User: An isoleucine on one helix of the target, an XRE family transcriptional regulator from Eubacteriales, touches the framework, CDR1 and CDR3 of this nanobody. What surrounds it?

Target sequence: MFNNLNAEMARKKISIKALAEITGINYESLKNKMSGATEFKRNEMIQIKKEFPECSLDYLFATEDEKEV

Starting nanobody: QVQLVESGGGLVQAGGSLKVSCAASGRTLSVLSVAWFRQAPGKEREFVSGINSDDGTNYADSVKGRFTISRDNTKNTVSLQMDSLKPEDTAVYYCAASASGELDRRAELYYGYWGQGTQVTVSS

Predicted starting complex, target first:
Amino acid sequence: MFNNLNAEMARKKISIKALAEITGINYESLKNKMSGATEFKRNEMIQIKKEFPECSLDYLFATEDEKEV
Amino acid sequence: QVQLVESGGGLVQAGGSLKVSCAASGRTLSVLSVAWFRQAPGKEREFVSGINSDDGTNYADSVKGRFTISRDNTKNTVSLQMDSLKPEDTAVYYCAASASGELDRRAELYYGYWGQGTQVTVSS
């Protein structure tokens, strides 16, 4: 669902477990949010953004719907 | 979110040794990359050393052979042993953490979480 976030995590070799640990988001909750089963909160997106200073929030959290317009 | 605290700074004579440590309260450092940066008065902050979750290490050329970075997962710390200290090593030393597994991302920009710093002063 979040293709750009997944690509950037792969490029930097960031595991979901490492991301959960550094942001403080519960690991299972983070998996559900990344799969699209639940929504990210604004504060969670801000914490994740800190790991990708070169990327905008819009880029990281873009979905296919935003690309197809 | 990660809170990082440095300790172990102080005053030491040239040729001496000092160990600085970085701890994270309530978070496991073993899955993270941790790096040490330093900033001397009037200079830009510079990379000193880093260690990733696979215990791969990297060192700035200026400290190779004198500084050793290590991880202690039982204490949840990352430490920098500084030997053969020189006056030019005088700086505020900061630890920084990232979820990234790449040590070649040593640039300050790639670390989103920082401690407040500990002063290391090396007198001649």

Advisor: All structures here are computed, and so is each verdict on whether binding rises, falls or holds; nothing is measured. Numbering runs sequentially along each chain, without an antibody scheme.

That isoleucine is the target's I22, on a helix with K17, A18 and E21, which CDR1 touches. CDR3 also reaches the target's K12–I14 stretch and a second helix carrying Q47, K50 and E51.

User: The nanobody's A97, in CDR3, only grazes the target's I22. Say we engineer A97V into it. Gain, loss, or no real change in binding?

Advisor: No real change is predicted. Valine rests against I22 and the binder's L32 picks up the target's E21, but contacts with K17 and P53 disappear, perhaps cancelling the benefit. The starting design remains the running best.

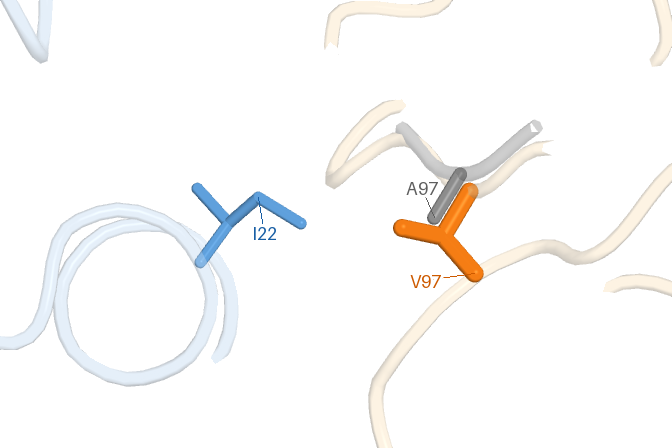
A97V beside the target's I22, with the old side chain gray, the new one orange and target residues blue. Only one of the repeated predictions is pictured each time, with dashes for its possible hydrogen bonds; a bond that most other predictions lack is treated as absent in the text.

User: The binder's T28 hydrogen-bonds to the target's E21 through its backbone, L109 touches P53, and Y113 lies against I22 and K50 while bonding to Q47. Does T28L+L109R+Y113F compromise binding relative to the running best?

Advisor: Yes, it is predicted to, and the mutant cannot be placed reliably on the target. Phenylalanine lacks the hydroxyl that could bond to Q47, but any of the three mutations might be responsible. None is kept.

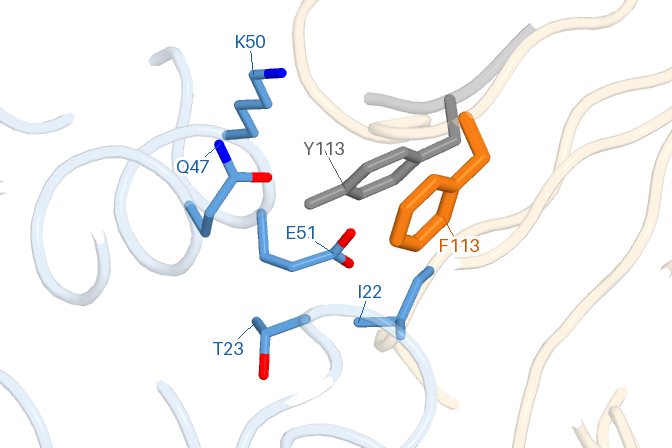
Y113F, laid onto the earlier pose, near the target's I22, Q47, K50 and E51.

User: The binder's V31 touches the target's K17 and E21, G101 pairs its backbone with K12 and K13, and Y113 sits by I22, Q47 and K50. Does V31E+G101Q+Y113R improve binding, or is it a liability?

Advisor: It improves predicted binding and becomes the running best. E31 forms a salt bridge with K17, and Q101 leans on K13, keeping that backbone bond. R113 retains the tyrosine's partners and adds a salt bridge to E51, though it comes close to the positive K50. The new charge pairs may help, but the credit cannot be divided.

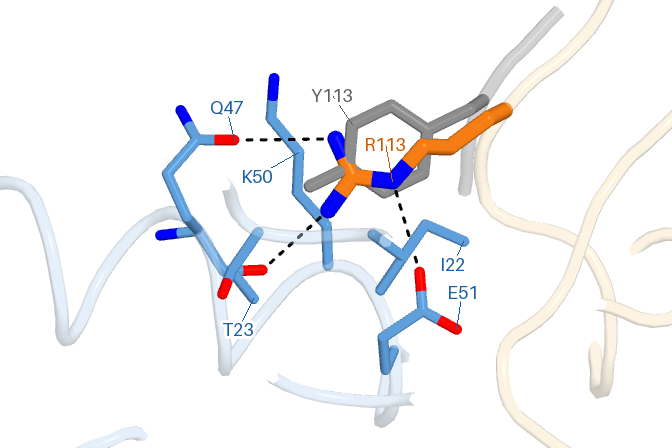
Y113R among the target's I22, Q47, K50 and E51.

User: The binder's A99 nestles against the target's I14, A18 and E51, its backbone bonding to E51. Is the A99V mutant worse at binding than the running best?

Advisor: Yes, it is predicted to be worse, with no dependable pose. The space probably fits a methyl group but not a branched side chain, so alanine stays.

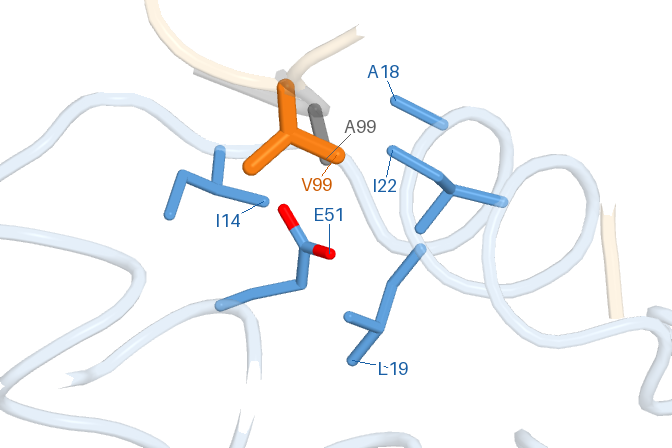
A99V amid the target's I14, A18, I22 and E51.

User: G112 in CDR3 hardly reaches the target's K50. With G112S, is it gain, loss, or no real change?

Advisor: A predicted gain, and S112 joins the running best. Serine settles against K50 and hydrogen-bonds to E51. A small polar group seems to suit this charged spot, and replacing glycine may also steady the loop.

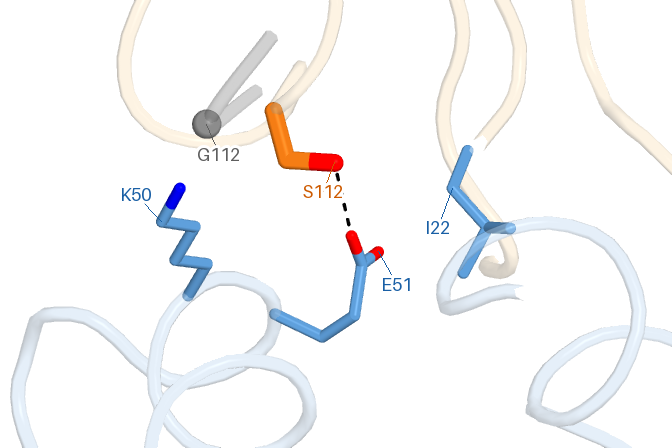
G112S beside the target's K50 and E51.

User: The binder's S100 touches the target's K12 and I14 and hydrogen-bonds to the K12 backbone. Does S100V compromise binding?

Advisor: Yes, according to the prediction, so serine stays. Valine touches both residues but loses the hydrogen bond, and the neighbouring Q101 loses its backbone bond to K13. The hydroxyl likely helps hold CDR3 against this stretch.

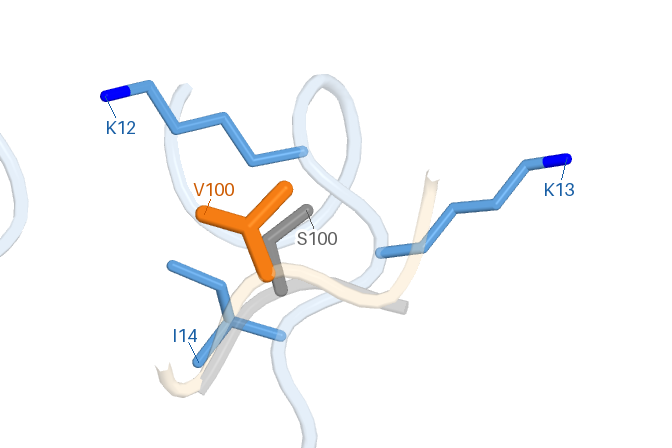
S100V beside the target's K12, K13 and I14.

User: The binder's E102 touches the target's K13, L109 skims P53, and R113, close to K50, bonds to Q47 and the I22 backbone. Does E102L+L109E+R113Y improve binding, or is it a liability?

Advisor: It is a predicted liability and is dropped. L102 lies along K12 and K13, while E109 finds no lasting partner. Y113 keeps the Q47 bond but loses the one to the I22 backbone. That loss could matter, though this mutant cannot separate the three effects.

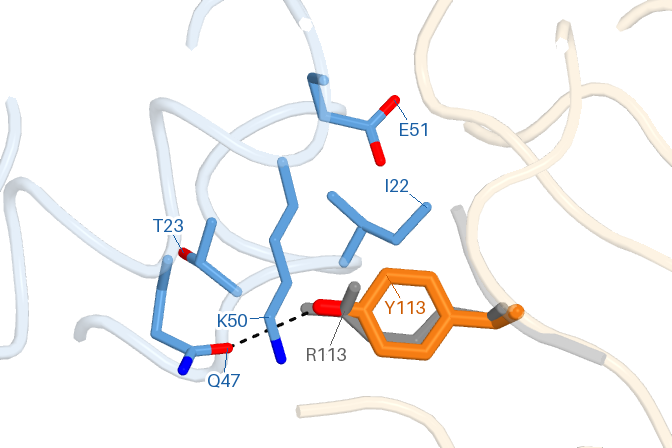
R113Y near the target's I22, Q47, K50 and E51.

User: The binder's S98 brushes the target's I22 and E51, L109 skims P53, and S112 touches K50 and bonds to E51. Is S98N+L109Q+S112N worse than the running best?

Advisor: Yes, it is computed to be worse, and is set aside. N98 remains marginal, Q109 drifts off the target, and N112 bonds to the K50 backbone instead of E51. R113 also trades the I22 backbone for that of Q47. The longer residue at 112 may disturb this network, though it is not tested alone.

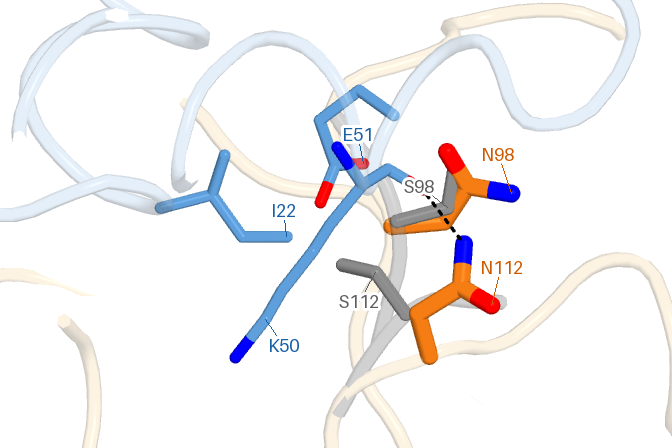
S112N and S98N near the target's I22, K50 and E51.

User: The binder's L32 covers the target's A18 and I22, S100 bonds to the K12 backbone, and L109 is at the edge of P53. Say we introduce L32G+S100N+L109E. Gain, loss, or no real change?

Advisor: A large predicted loss, so the running best stands. G32 gives up I22 and scarcely reaches A18, N100 loses both the K12 bond and the I14 contact, and E109 holds nothing steadily. Stripping hydrophobic cover while removing a hydrogen bond plausibly hurts twice.

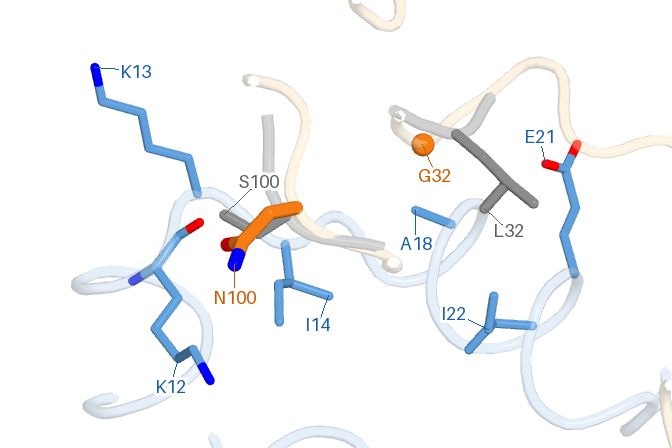
S100N and L32G with the target's K12, I14, A18 and I22.

User: The binder's A97 grazes the target's I22, S100 bonds to K12, and S112 bonds to E51. Does A97G+S100Y+S112Y compromise binding?

Advisor: Yes, severely in the prediction, and no trustworthy pose emerges. Two aromatic rings replacing small serines probably crowd the interface, and glycine may loosen the base of CDR3. All three are discarded.

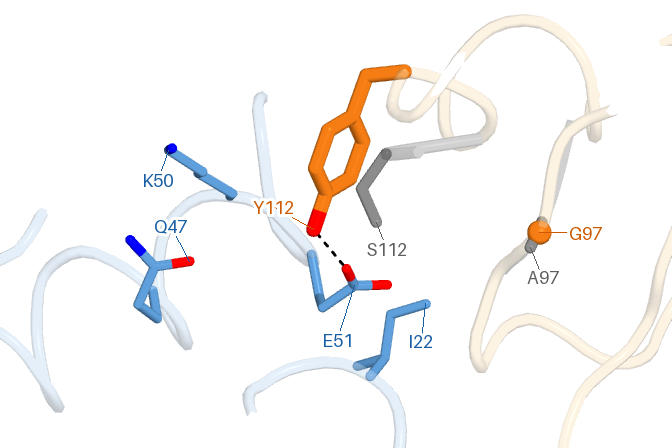
S112Y and A97G near the target's I22, Q47, K50 and E51.

User: R27 in CDR1 touches the target's E21 and G24 and bonds to the G24 backbone. Does R27I improve binding, or is it a liability?

Advisor: Neither; it is predicted to be neutral, and arginine stays. I27 rests on E21 and I22, while R113 loses its Q47 bond but also moves clear of K50's like charge. Nonpolar contact apparently makes up for the lost polar ones.

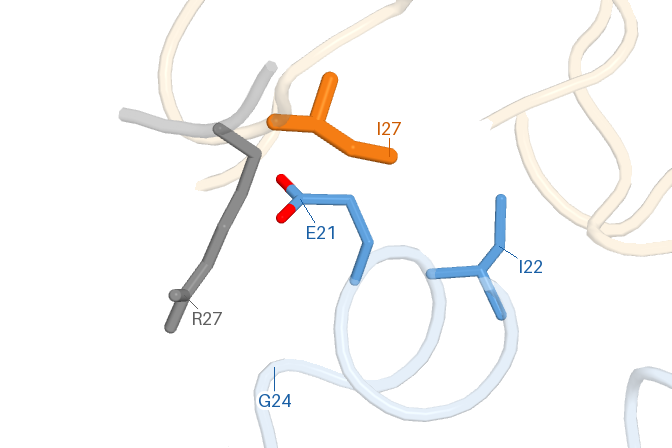
R27I near the target's E21, I22 and G24.

User: The binder's E102 lies against the target's K13. Is the E102Q mutant worse than the running best?

Advisor: No, it is predicted to be equivalent, and is not adopted. Glutamine shifts to K12 and bonds to the R11 backbone. The negative charge seems dispensable despite the lysines nearby.

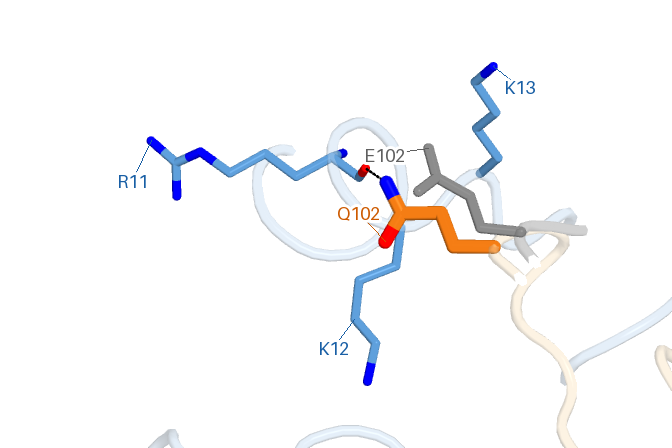
E102Q near the target's R11, K12 and K13.

User: The binder's A99 now touches the target's I14, A18 and I22, with its backbone bonded to E51. Would A99L bring a gain, a loss, or no real change?

Advisor: A large predicted loss, with no credible placement on the target, so it is rejected. As with valine, the likely trouble is size: the surroundings are hydrophobic, but extra bulk would push CDR3 away.

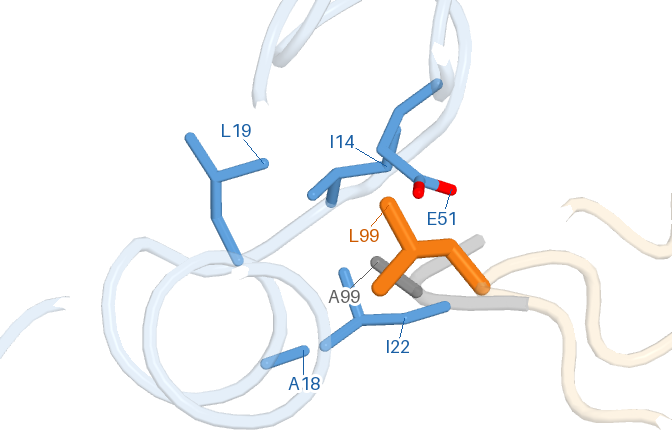
A99L amid the target's I14, A18, I22 and E51.

User: The binder's L32 sits on the target's A18 and I22, while S100 and S112 bond to K12 and E51 respectively. Does L32I+S100N+S112N compromise binding?

Advisor: Yes, the predicted drop is large, and nothing is carried forward. I32 preserves leucine's contacts, but neither asparagine preserves its serine's hydrogen bond: N100 merely touches K12, and N112 turns to the K50 backbone. Q101 loses its K13 bond too. That suggests the serine replacements are the costlier part.

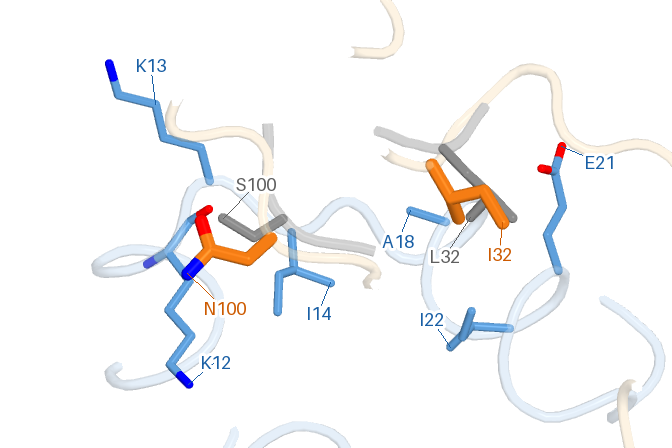
L32I and S100N with the target's K12, I14, A18 and I22.

User: Back at the binder's E102, which touches the target's K13, does E102L alone improve binding, or is it a liability?

Advisor: It improves predicted binding and enters the running best. Leucine spans K12 and K13, probably lying along the hydrocarbon stems of those lysines. Since glutamine is neutral in effect, nonpolar contact explains this better than charge removal does. The earlier loss with E102L+L109E+R113Y therefore likely comes from the other two mutations.

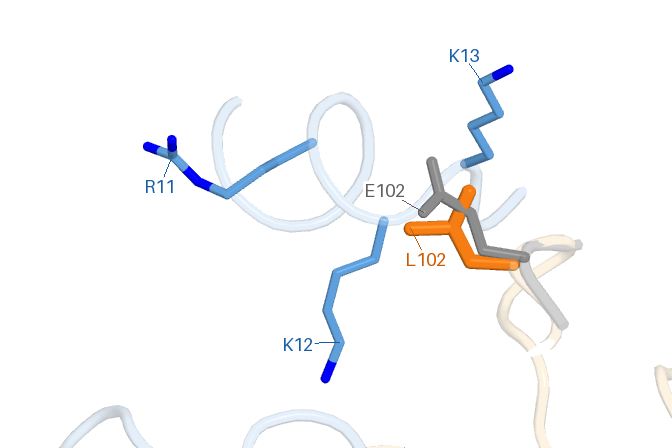
E102L near the target's R11, K12 and K13.

User: The binder's E31 touches the target's K17, A18 and E21, D55 in CDR2 has no stable contact, and S98 brushes I22 and E51. Is E31V+D55G+S98K worse than the running best?

Advisor: No, it is predicted to be better, and all three are kept. The restored V31 touches the same three residues, G55 stays off the target, and K98 remains peripheral. Removing an acid beside E21 might help, but the contacts do not explain the gain.

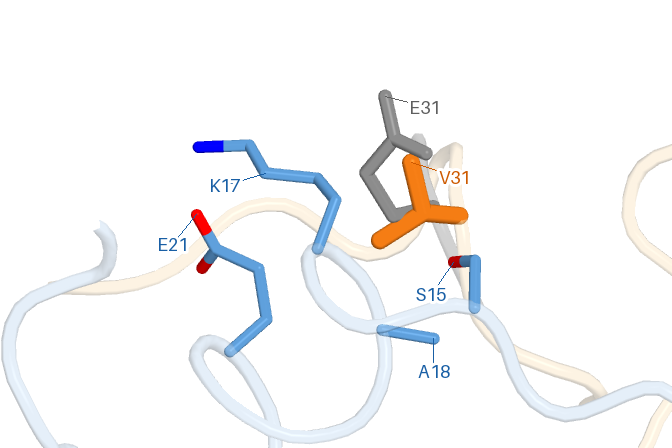
E31V near the target's K17, A18 and E21.

User: The binder's S100 bonds to the target's K12 backbone, S112 to E51, and R113 to Q47 and the I22 backbone. Say we make S100F+S112L+R113Q. Gain, loss, or no real change?

Advisor: A large predicted loss, with the pose left uncertain, so the running best holds. Both serine hydroxyls give way to bulky nonpolar groups, and glutamine has less reach than arginine. Any of these could contribute.

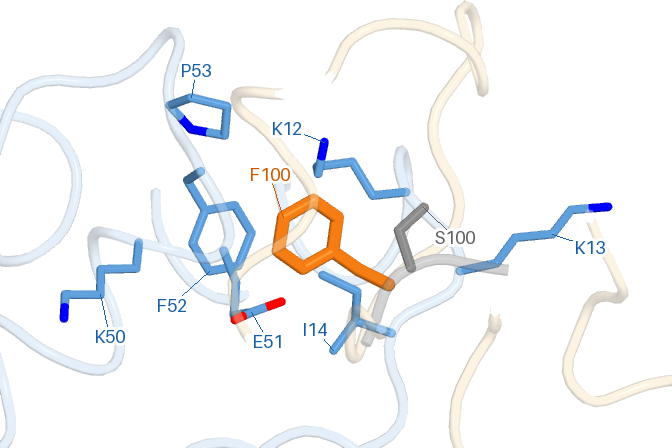
S100F, laid onto the earlier pose, near the target's K12, I14, E51 and P53.

User: Which design comes out best overall?

Advisor: The one carrying D55G+S98K+G101Q+E102L+G112S+Y113R, with position 31 back at valine. It is predicted to bind far better than the start, and its interface is modelled with confidence.

Final nanobody: QVQLVESGGGLVQAGGSLKVSCAASGRTLSVLSVAWFRQAPGKEREFVSGINSDGGTNYADSVKGRFTISRDNTKNTVSLQMDSLKPEDTAVYYCAAKASQLLDRRAELYYSRWGQGTQVTVSS

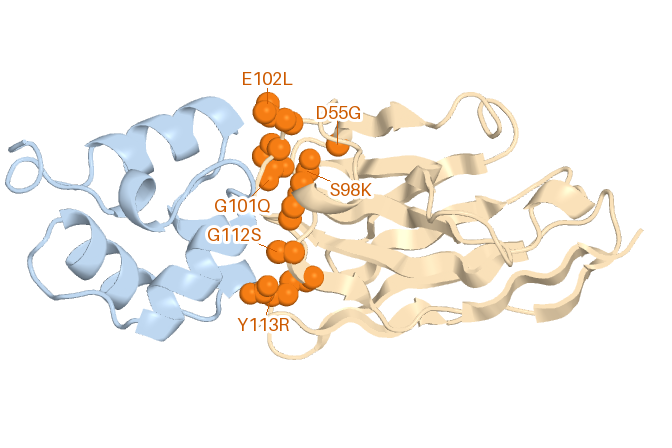
The final complex, with the target pale blue, the binder pale orange and side chains that differ from the start as orange spheres.

User: What does this target want from a binder?

Advisor: The predictions favor a close fit by small CDR3 residues, with nonpolar contact around them. The binder's A99 sits against the target's I14 and A18 while its backbone bonds to E51, and larger side chains fare badly there. Serine suits 100, bonding to the K12 backbone, and 112, bonding to E51. Leucine at 102 suits the stems of K12 and K13.

With less direct evidence, they favor a hydrophobic residue at 32 over the target's A18 and I22, backbone pairing from 101 to K12 and K13, and arginine at 113 reaching Q47 and the I22 backbone. Positions 27 and 97 each tolerate the aliphatic replacement tried.

Avoid enlarging A99, replacing either serine with something bulkier, or assuming that a target lysine needs an acidic partner. Polar replacements for L109, near the target's P53, also warrant caution: each appears in a mutant predicted to bind worse, though never alone.